The target is a bacterial protein of the DUF1491 family, and the binder is an antibody Fv with a heavy and a light chain. No binding measurements enter this document: every structure and every outcome is a prediction.

Target sequence: MSDRLPVHIQIDAVLKKCTESGVFFYVPQRGDPHTGTILLKVSDTKGQCKLLSQMRDMDDNLTWFNVLGADIVADADADSYITQSKNIDPDQWIIEIEDASLQNPFDLG

Starting Fv: VH: EVQLQQSGVELVRAGSSVKMSCKASGYTFTNFLMNWVKQRPGQGLEWIGYNYPRNGRTTYNEKFKGKTTLTVDKSSNTAYMQLRSLTSEDSAVYFCARAQNFGIAAYLGYWGQGTTLTVSS VL: DIQMTQIPSSLSASLGDRVSISCRASQDVDNFLNWYQQKPDGTIKLLIYFAKFLQSGVPSRFSGSGSGTDYSLTISNLEQEDIATYFCQQDYNLPYTFGGGTKLEIK

Predicted complex (target, then binder):
Amino acid sequence: MSDRLPVHIQIDAVLKKCTESGVFFYVPQRGDPHTGTILLKVSDTKGQCKLLSQMRDMDDNLTWFNVLGADIVADADADSYITQSKNIDPDQWIIEIEDASLQNPFDLG
Amino acid sequence: EVQLQQSGVELVRAGSSVKMSCKASGYTFTNFLMNWVKQRPGQGLEWIGYNYPRNGRTTYNEKFKGKTTLTVDKSSNTAYMQLRSLTSEDSAVYFCARAQNFGIAAYLGYWGQGTTLTVSS
Amino acid sequence: DIQMTQIPSSLSASLGDRVSISCRASQDVDNFLNWYQQKPDGTIKLLIYFAKFLQSGVPSRFSGSGSGTDYSLTISNLEQEDIATYFCQQDYNLPYTFGGGTKLEIK
Repeated sequence: MSDRLPVHIQIDAVLKKCTESGVFFYVPQRGDPHTGTILLKVSDTKGQCKLLSQMRDMDDNLTWFNVLGADIVADADADSYITQSKNIDPDQWIIEIEDASLQNPFDLG
Repeated sequence: EVQLQQSGVELVRAGSSVKMSCKASGYTFTNFLMNWVKQRPGQGLEWIGYNYPRNGRTTYNEKFKGKTTLTVDKSSNTAYMQLRSLTSEDSAVYFCARAQNFGIAAYLGYWGQGTTLTVSS
Repeated sequence: DIQMTQIPSSLSASLGDRVSISCRASQDVDNFLNWYQQKPDGTIKLLIYFAKFLQSGVPSRFSGSGSGTDYSLTISNLEQEDIATYFCQQDYNLPYTFGGGTKLEIK
């Protein structure tokens, strides 16, 4: 068995760094603290965003995927998707970040 | 590679039950909803329901709620559908289909090959 | 339940043609509209999701468009491998429902 950290610890650490860097975030849905997965919206606040999900691949590595098949999508499309996802998976964490560079704060290296 | 391997052809008597399987490989089984779809000749495709393997939550099309039971076995990465009180109207091909993306409903990116069920009198 | 009406029910076209298949929902489905291809051997694959996004591995000659209640699948430069039945499907509200299908033949 791997010694995986509960997902809420990862989220708390990243969101703390967002706060320290002046990066605005919002958590529309808090998921399961141990095994919940992450749906992430990173908005440029100009109508465009990235919509990403985090999941483990077959090698047990956390990997980020474009949810709507494009790197950059319209905010309206992402918002519709998020609304539907909330209706289906209450264990999923949903996190929104505002960053003009569209940088994923969970995947900085 | 994502693969959904369904159990083989079923020939069963009216009034009995059948349990068919869908073995998943090539992805983390608990991350994705598993859907089931019925196809009768001349009636197109009907969505039966889905199961979320992570927590066992199941959602049924009301039309099938008394007919079907959807379950999963996380240790074998296998989803199951049981049909009960079989009649000739249950004769169809049944597909399992995995939701395309994590935590999302039914755009069904990956399909099993189908299990043909024939119900005899 | 949301009813999905596909037009036409069957279609015959020549190699290289451009065809469009219509799907109308009985209510607004907010782009929660998908297209599937079922080959003659019975295998099914996703082509288009969320009305307009192309599934990985699907040729760019397939495209989806529409909004609200009216959606379409367009296939350009028809190839022999496109012989199939095409289904639309809404995943906006439960129960998820499929259109009746459009059988495409190449003459």

The site spans a helix running from target Asp77 to Ile88, the acidic loop after it, a strand around Met55 and a loop around Leu68. Numbering is sequential along each chain rather than by an antibody scheme. Binder residues are labelled heavy or light, and unlabelled residues belong to the target. Each step is compared with the parent sequence, the best design so far.

## Step 1

When heavy Ile104→Arg and heavy Tyr107→Leu are introduced, the predicted complex is weaker. Both original CDR-H3 side chains lie against Tyr81, and heavy Ile104 also reaches Ser85. The variant has no reliable pose, so its contacts are unknown. A long, charged arginine and the loss of an aromatic ring may both suit this patch poorly.

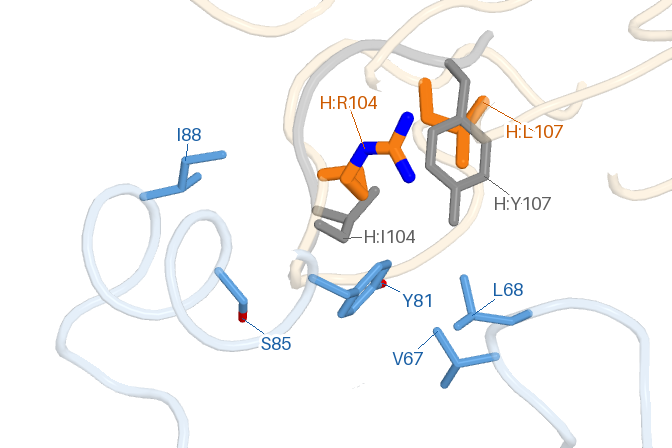
Heavy Ile104→Arg and heavy Tyr107→Leu near target Tyr81, Ser85 and Ile88, with old side chains gray, new ones orange and target residues blue. The close-ups each come from a single predicted structure, whose polar contacts are dashed; the discussion ignores those that don't recur across predictions.

## Step 2

The variant with heavy Tyr27→Met, heavy Phe102→Ser and light Phe32→Ser is predicted to lose affinity. Heavy Tyr27 only grazes Met58, but heavy Phe102 rests on Thr37, Ser53, Met55 and Gln92, and light Phe32 on Ser80 and Gln84. The variant cannot be placed with confidence, and the loss cannot be assigned to either missing ring.

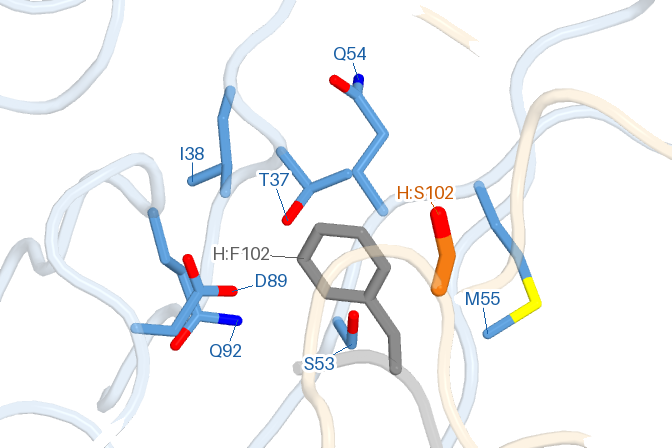
Heavy Phe102→Ser beside target Thr37, Ser53, Met55 and Gln92.

## Step 3

Swapping heavy Tyr52→Thr and light Tyr49→Ile makes predicted binding weaker. Heavy Tyr52 leans on Asp89 and hydrogen-bonds to it. Light Tyr49, a framework residue, covers Leu68 and bonds to the backbone of Leu68 and Gly69. The new pose is uncertain, but threonine is probably too short to stand in, and isoleucine has no hydroxyl.

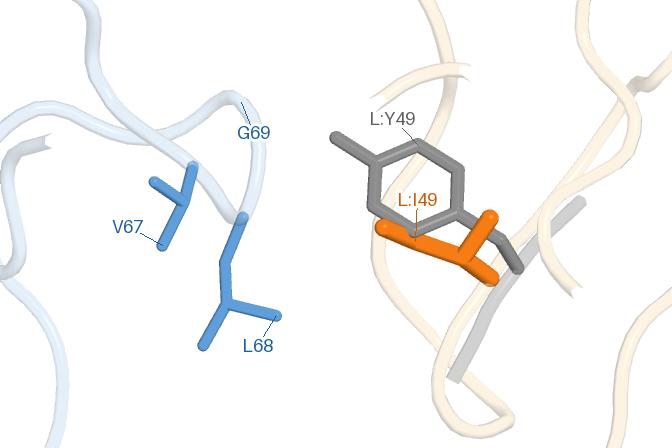
Light Tyr49→Ile beside target Val67, Leu68 and Gly69.

## Step 4

With heavy Phe32→Ile and light Tyr49→Phe, modelled binding weakens. The first swap removes the CDR-H1 ring lying on Met55. The second keeps a ring but drops the hydroxyl suited to bonding with the Leu68 and Gly69 backbone. Either could matter, and no dependable structure separates them.

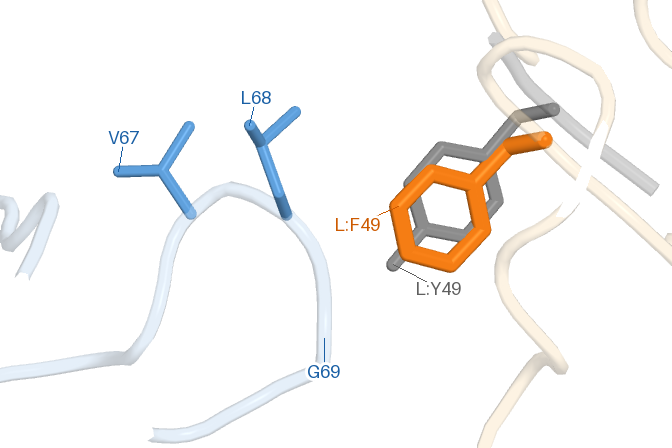
Light Tyr49→Phe next to target Val67, Leu68 and Gly69.

## Step 5

When heavy Asn31→Tyr, heavy Arg54→Pro and heavy Asn101→Asp are introduced, the predicted complex is much weaker and its geometry is unresolved. Heavy Asn31 only brushes Met55 and Arg56, and heavy Asn101 bonds to the Val67 backbone. Heavy Arg54 forms a salt bridge with Asp89 and bonds to the Thr35 backbone, neither of which a proline side chain can do. Losing positive charge while adding negative charge plausibly hurts at this acidic site.

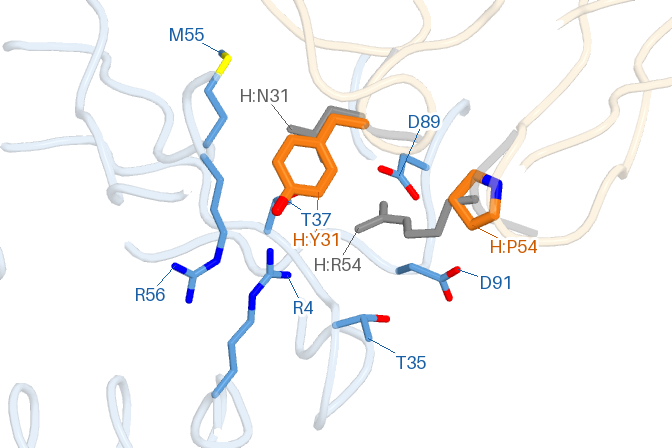
Heavy Asn31→Tyr and heavy Arg54→Pro near target Thr35, Met55, Arg56 and Asp89, with the variant overlaid on the parent's pose.

## Step 6

The variant with heavy Tyr52→His, heavy Arg54→Asn and heavy Ile104→Asp is expected to lose a great deal of affinity. The swaps alter both CDR-H2 partners of Asp89 and put a carboxylate where isoleucine meets Tyr81 and Ser85. As in step 5, the binder becomes more negative, though without a trustworthy pose this explanation remains an inference.

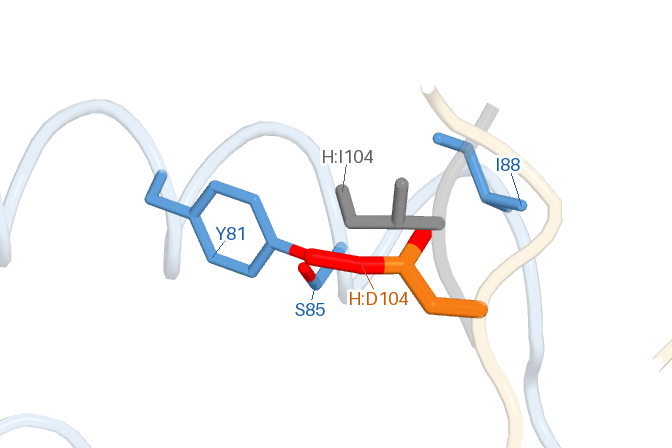
Heavy Ile104→Asp near target Tyr81, Ser85 and Ile88.

## Step 7

Swapping heavy Arg57→Tyr, heavy Gly103→Gln and light Phe50→Tyr makes computed binding weaker. In the parent sequence, heavy Arg57 lies on Pro90, light Phe50 meets Leu68 and Asp77, and heavy Gly103 skims Ile88 and Asp89. No clear pose emerges. Glutamine may crowd a spot that fits glycine, and the lost charge beside the acidic loop could also contribute.

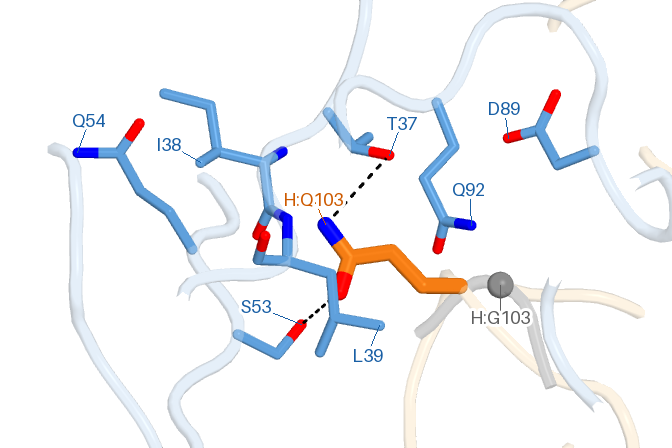
Heavy Gly103→Gln among target Thr37, Ser53, Asp89 and Gln92.

## Step 8

With heavy Leu33→Ile, light Phe53→Pro and light Tyr92→Ser, predicted binding weakens. Heavy Leu33 hardly reaches Ile88, and light Tyr92 bonds to Gln84 through its backbone, which serine retains. Light Phe53 covers Leu68, and proline could both uncover it and distort CDR-L2. The model is too uncertain to confirm this.

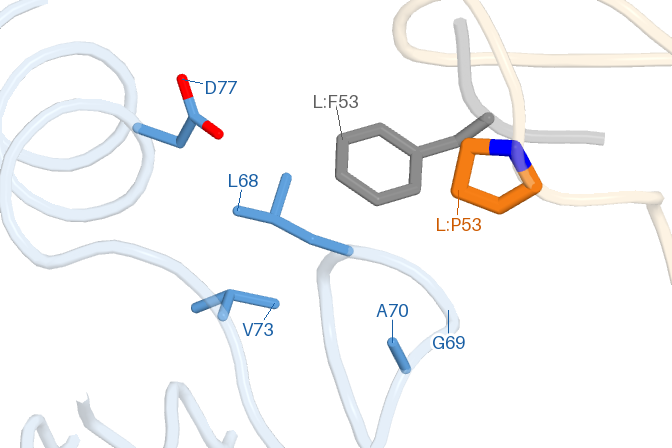
Light Phe53→Pro near target Leu68, Gly69 and Val73.

## Step 9

When heavy Asn31→Ser, light Phe50→Gln and light Phe53→Gly are introduced, the modelled complex is weaker. Heavy Asn31 has only marginal contact with Met55 and Arg56, whereas both light-chain rings sit on Leu68. The variant's placement is unreliable, but stripping so much nonpolar cover from that leucine is a plausible cost.

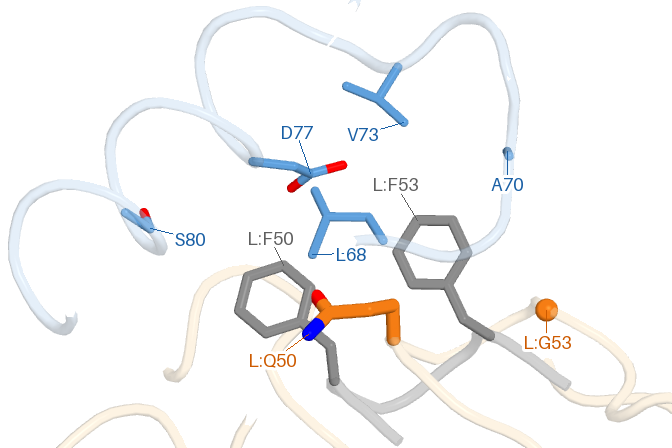
Light Phe50→Gln and light Phe53→Gly around target Leu68, Asp77 and Ser80.

## Step 10

The variant with heavy Tyr50→Arg, light Phe32→Tyr and light Tyr49→Arg is predicted to lose affinity, and it settles into no firm pose. Arginines replace one ring at the edge of Ile88 and another on Leu68, which may be a poor match for these nonpolar residues. The light Phe32 swap adds a hydroxyl near Ser80 and Gln84, with unknown effect.

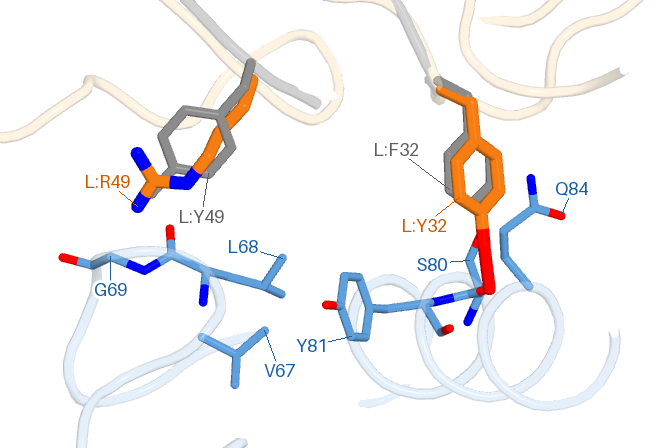
Light Phe32→Tyr and light Tyr49→Arg near target Leu68, Gly69, Ser80 and Gln84.

## Step 11

Swapping heavy Phe32→Tyr, light Phe32→Tyr and light Tyr92→Leu makes predicted binding weaker. The original residues meet Met55, the Ser80 and Gln84 pair, and Gln84, respectively. These contacts do not explain the loss, and the new pose is doubtful. Light Phe32→Tyr is shared with step 10, which makes it a suspect, but neither step isolates it.

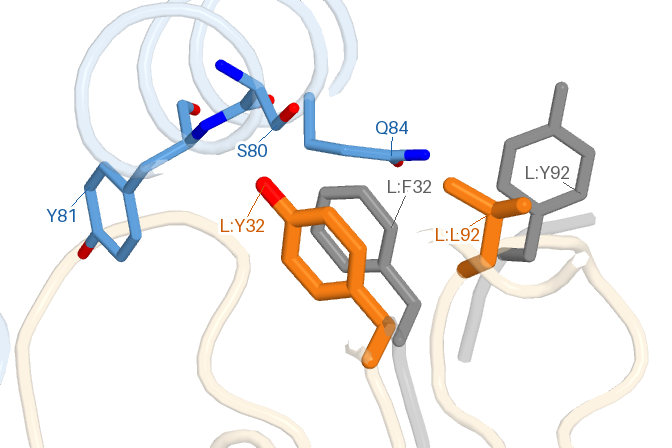
Light Phe32→Tyr and light Tyr92→Leu beside target Ser80, Tyr81 and Gln84.

## Step 12

With heavy Asn101→Pro and light Phe32→Asn, predicted binding holds about steady. Heavy Pro101 rests against Val67 in place of bonding to its backbone, while light Asn32 trades the ring's packing for a hydrogen bond to Ser80. Heavy Tyr50 gains contact with Ile88 and heavy Phe102 with Val67, but light Tyr92 loses its backbone bond to Gln84. The changes appear to cancel, and the starting design remains the parent sequence.

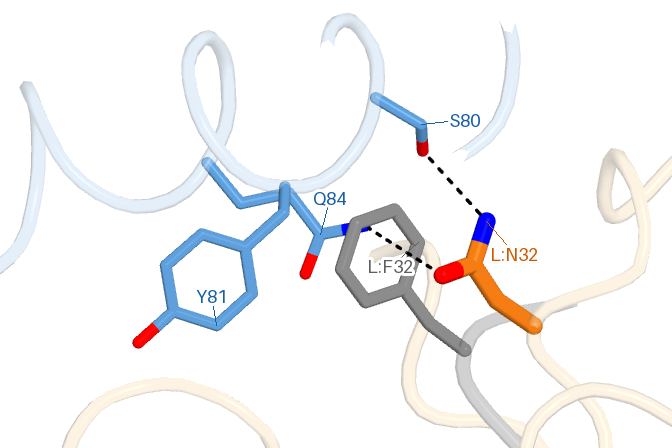
Light Phe32→Asn facing target Ser80, Tyr81 and Gln84.

## Step 13

When heavy Leu33→Tyr, heavy Ile104→Thr and light Phe32→Asn are introduced, the predicted complex is tighter. Heavy Tyr33 hydrogen-bonds to Asp89, where leucine only grazed Ile88. Light Asn32 bonds to Gln84 and lies against it, an amide suiting this polar face of the helix. Heavy Thr104 keeps only faint contacts, including Tyr81, so the packing of isoleucine seems dispensable.

Elsewhere, heavy Asn101 gains contact with Phe65, heavy Phe102 with Gln54, and light Phe50 with Ser80. Heavy Arg54 loses its salt bridge to Asp89, heavy Tyr52 its packing there, and heavy Thr28 its bond to the Arg56 backbone. The new hydrogen bonds may outweigh these losses. All three swaps enter the parent sequence.

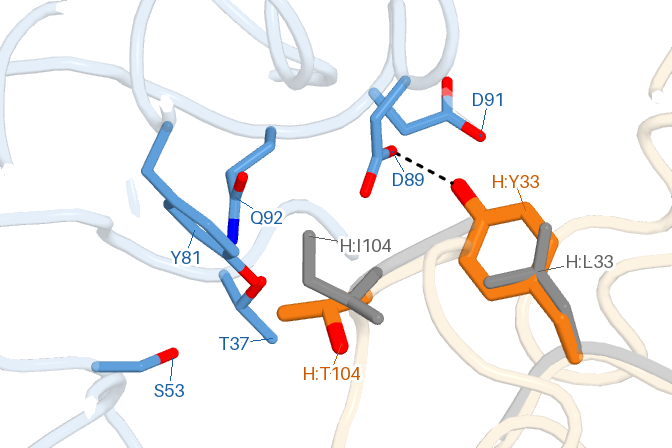
Heavy Ile104→Thr and heavy Leu33→Tyr near target Tyr81, Asp89 and Gln92, with the old binder overlaid on the new pose.

## Step 14

The variant with heavy Arg57→Lys, light Phe53→Ser and light Tyr92→Phe roughly keeps its predicted affinity. Heavy Lys57 preserves the salt bridge that arginine now makes with Asp91, though not its packing on Pro90 and Asp91. Light Ser53 largely lets go of Leu68. Light Phe92 retains the Thr83 contact and the backbone bond to Asn87, and adds Gln84, perhaps compensating. Heavy Asn55 loses its bond to Asp91 and light Lys52 its salt bridge to Asp77. None of the swaps is kept.

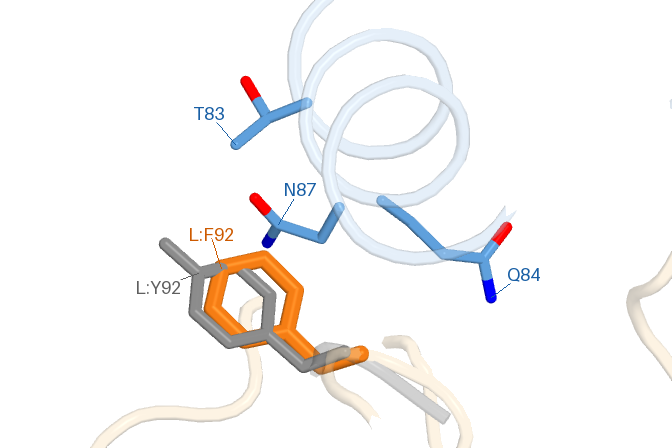
Light Tyr92→Phe beside target Thr83, Gln84 and Asn87.

## Step 15

Swapping heavy Tyr50→Phe, heavy Phe102→Gly and light Tyr92→Leu makes predicted binding much stronger. Heavy Phe50 gives up a hydrogen bond to the Ile88 backbone, and heavy Gly102 abandons the ring's packing on Thr37, Gln54, Met55 and Arg56. Light Leu92 shifts from Thr83 to Gln84 while keeping the backbone bond to Asn87.

New hydrogen bonds join the heavy Gly103 backbone to Gln92, and heavy Asn31 to the Arg56 backbone. Glycine may let CDR-H3 settle more closely, an effect not evident with serine in step 2, although the accompanying swaps differ. Light Phe50 loses contact with Tyr81, and heavy Arg54 nears the like-charged Arg56. All three swaps are carried forward, with the credit unassigned.

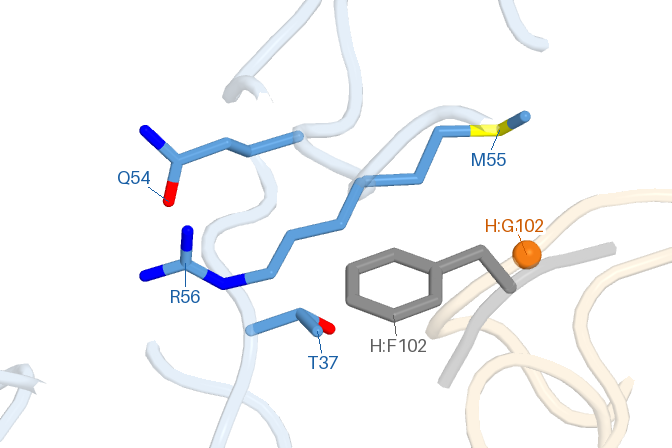
Heavy Phe102→Gly beside target Thr37, Gln54, Met55 and Arg56.

## Step 16

With heavy Phe32→Tyr and light Phe53→Ile, modelled binding improves. Heavy Tyr32 stays on Met55, and light Ile53 stays on Leu68 while releasing Gly69. Light Lys52 loses its salt bridge to Asp77. The contacts do not account for the gain, though a branched aliphatic side chain is a natural partner for leucine. Both swaps join the parent sequence. Heavy Phe32→Tyr and light Tyr92→Leu, both part of the losing set in step 11, evidently fit this background.

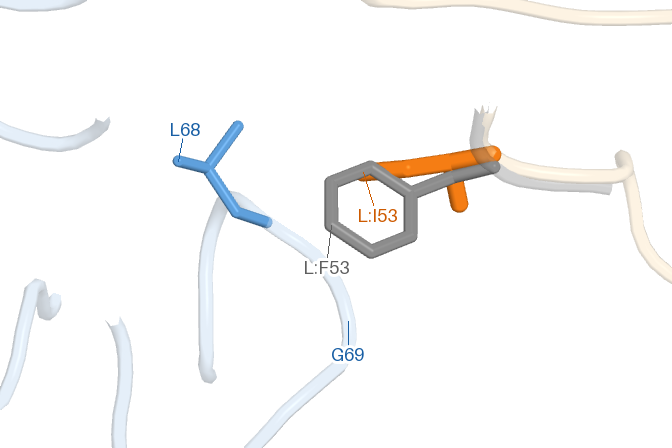
Light Phe53→Ile next to target Leu68 and Gly69.

## Step 17

When heavy Tyr33→Ile and heavy Ala105→Leu are introduced, the predicted complex is far weaker, with no credible pose. Heavy Tyr33 lies against Asp89 and donates a hydrogen bond that isoleucine cannot supply. Heavy Ala105 nestles against Ile88 and Asp89 and bonds to Asp89 through its backbone, so leucine may be too bulky there. Both holds on that aspartate are at risk together, and the parent sequence stands.

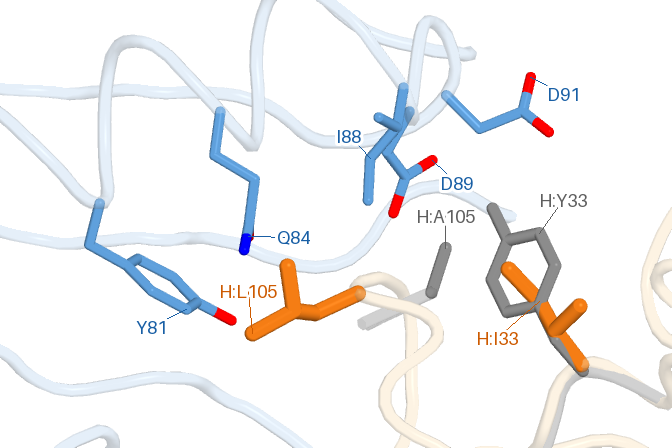
Heavy Ala105→Leu and heavy Tyr33→Ile near target Ile88, Asp89 and Asp91, with the variant overlaid on the parent's pose.

## Step 18

The variant with heavy Ala105→Ile, light Leu92→Tyr and light Tyr96→Leu is predicted to lose much of its affinity. Heavy Ile105 still meets Ile88 and Asp89 but lacks the backbone bond to Asp89. Light Tyr92 returns from Gln84 to Thr83, keeping its bond to Asn87, and light Leu96 fails to hold the Ile88 contact. Heavy Tyr33 stops packing on Asp89, while light Asp30 and light Asn32 lose bonds to Ser80. Extra bulk in CDR-H3 may be pushing the binder off the helix, though the other swaps could share the blame. None is kept.

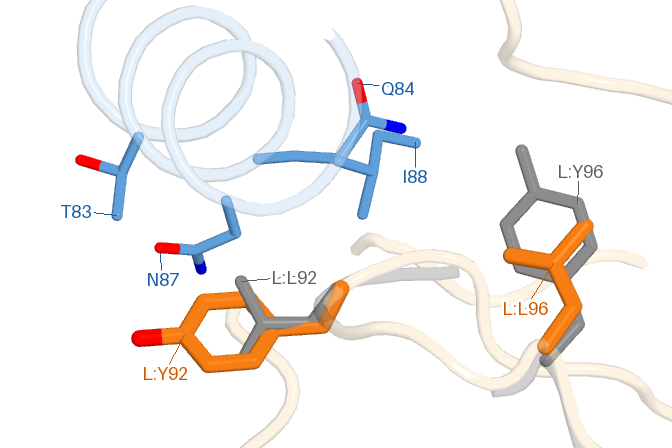
Light Leu92→Tyr and light Tyr96→Leu beside target Thr83, Gln84, Asn87 and Ile88.

## What this target wants

The best design comes from step 16. It has a confidently modelled interface and is predicted to bind far better than the starting Fv.

Final Fv: VH: EVQLQQSGVELVRAGSSVKMSCKASGYTFTNYYMNWVKQRPGQGLEWIGFNYPRNGRTTYNEKFKGKTTLTVDKSSNTAYMQLRSLTSEDSAVYFCARAQNGGTAAYLGYWGQGTTLTVSS VL: DIQMTQIPSSLSASLGDRVSISCRASQDVDNNLNWYQQKPDGTIKLLIYFAKILQSGVPSRFSGSGSGTDYSLTISNLEQEDIATYFCQQDLNLPYTFGGGTKLEIK

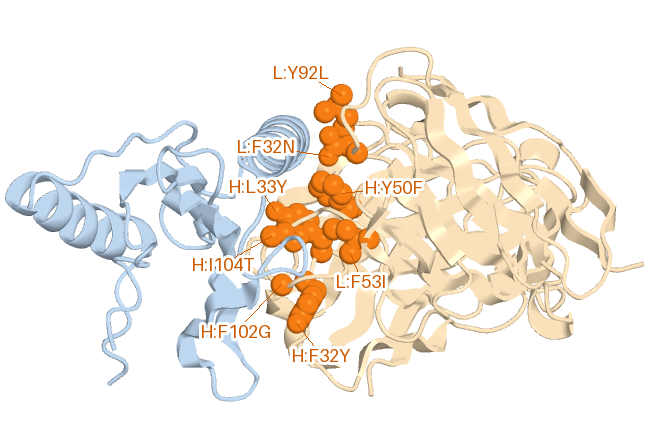
The whole final complex, with the target pale blue, the binder pale orange and side chains that differ from the start shown as orange spheres.

At the acidic loop, the predictions favor hydrogen-bond donors and a positive charge: heavy Tyr33 for Asp89, and heavy Asn55 and heavy Arg57 for Asp91. In CDR-H3 they favor small residues, namely heavy Gly102, Gly103, Thr104 and Ala105. This stretch bonds through its backbone to Thr37, Asp89 and Gln92.

Along the helix, the favored partners for Ser80, Gln84 and Asn87 are mostly polar: light Asp30, Asn32, Asp91 and Asn93. Light Leu92 adds packing on Gln84 and a backbone bond to Asn87. Nonpolar spots take aromatic or aliphatic cover, with light Leu94 and light Tyr96 on Ile88, light Phe50 and light Ile53 on Leu68, heavy Tyr107 on Tyr81, and heavy Tyr32 on Met55.

The predictions argue against enlarging heavy Gly103 or heavy Ala105, placing a charge at heavy position 104, making the heavy loops more negative, or removing both light-chain contacts with Leu68. Sets that replace light Tyr49 or put tyrosine at light position 32 also fare worse. Because every step combines swaps, these preferences are inferred from groups of changes rather than established for any single residue.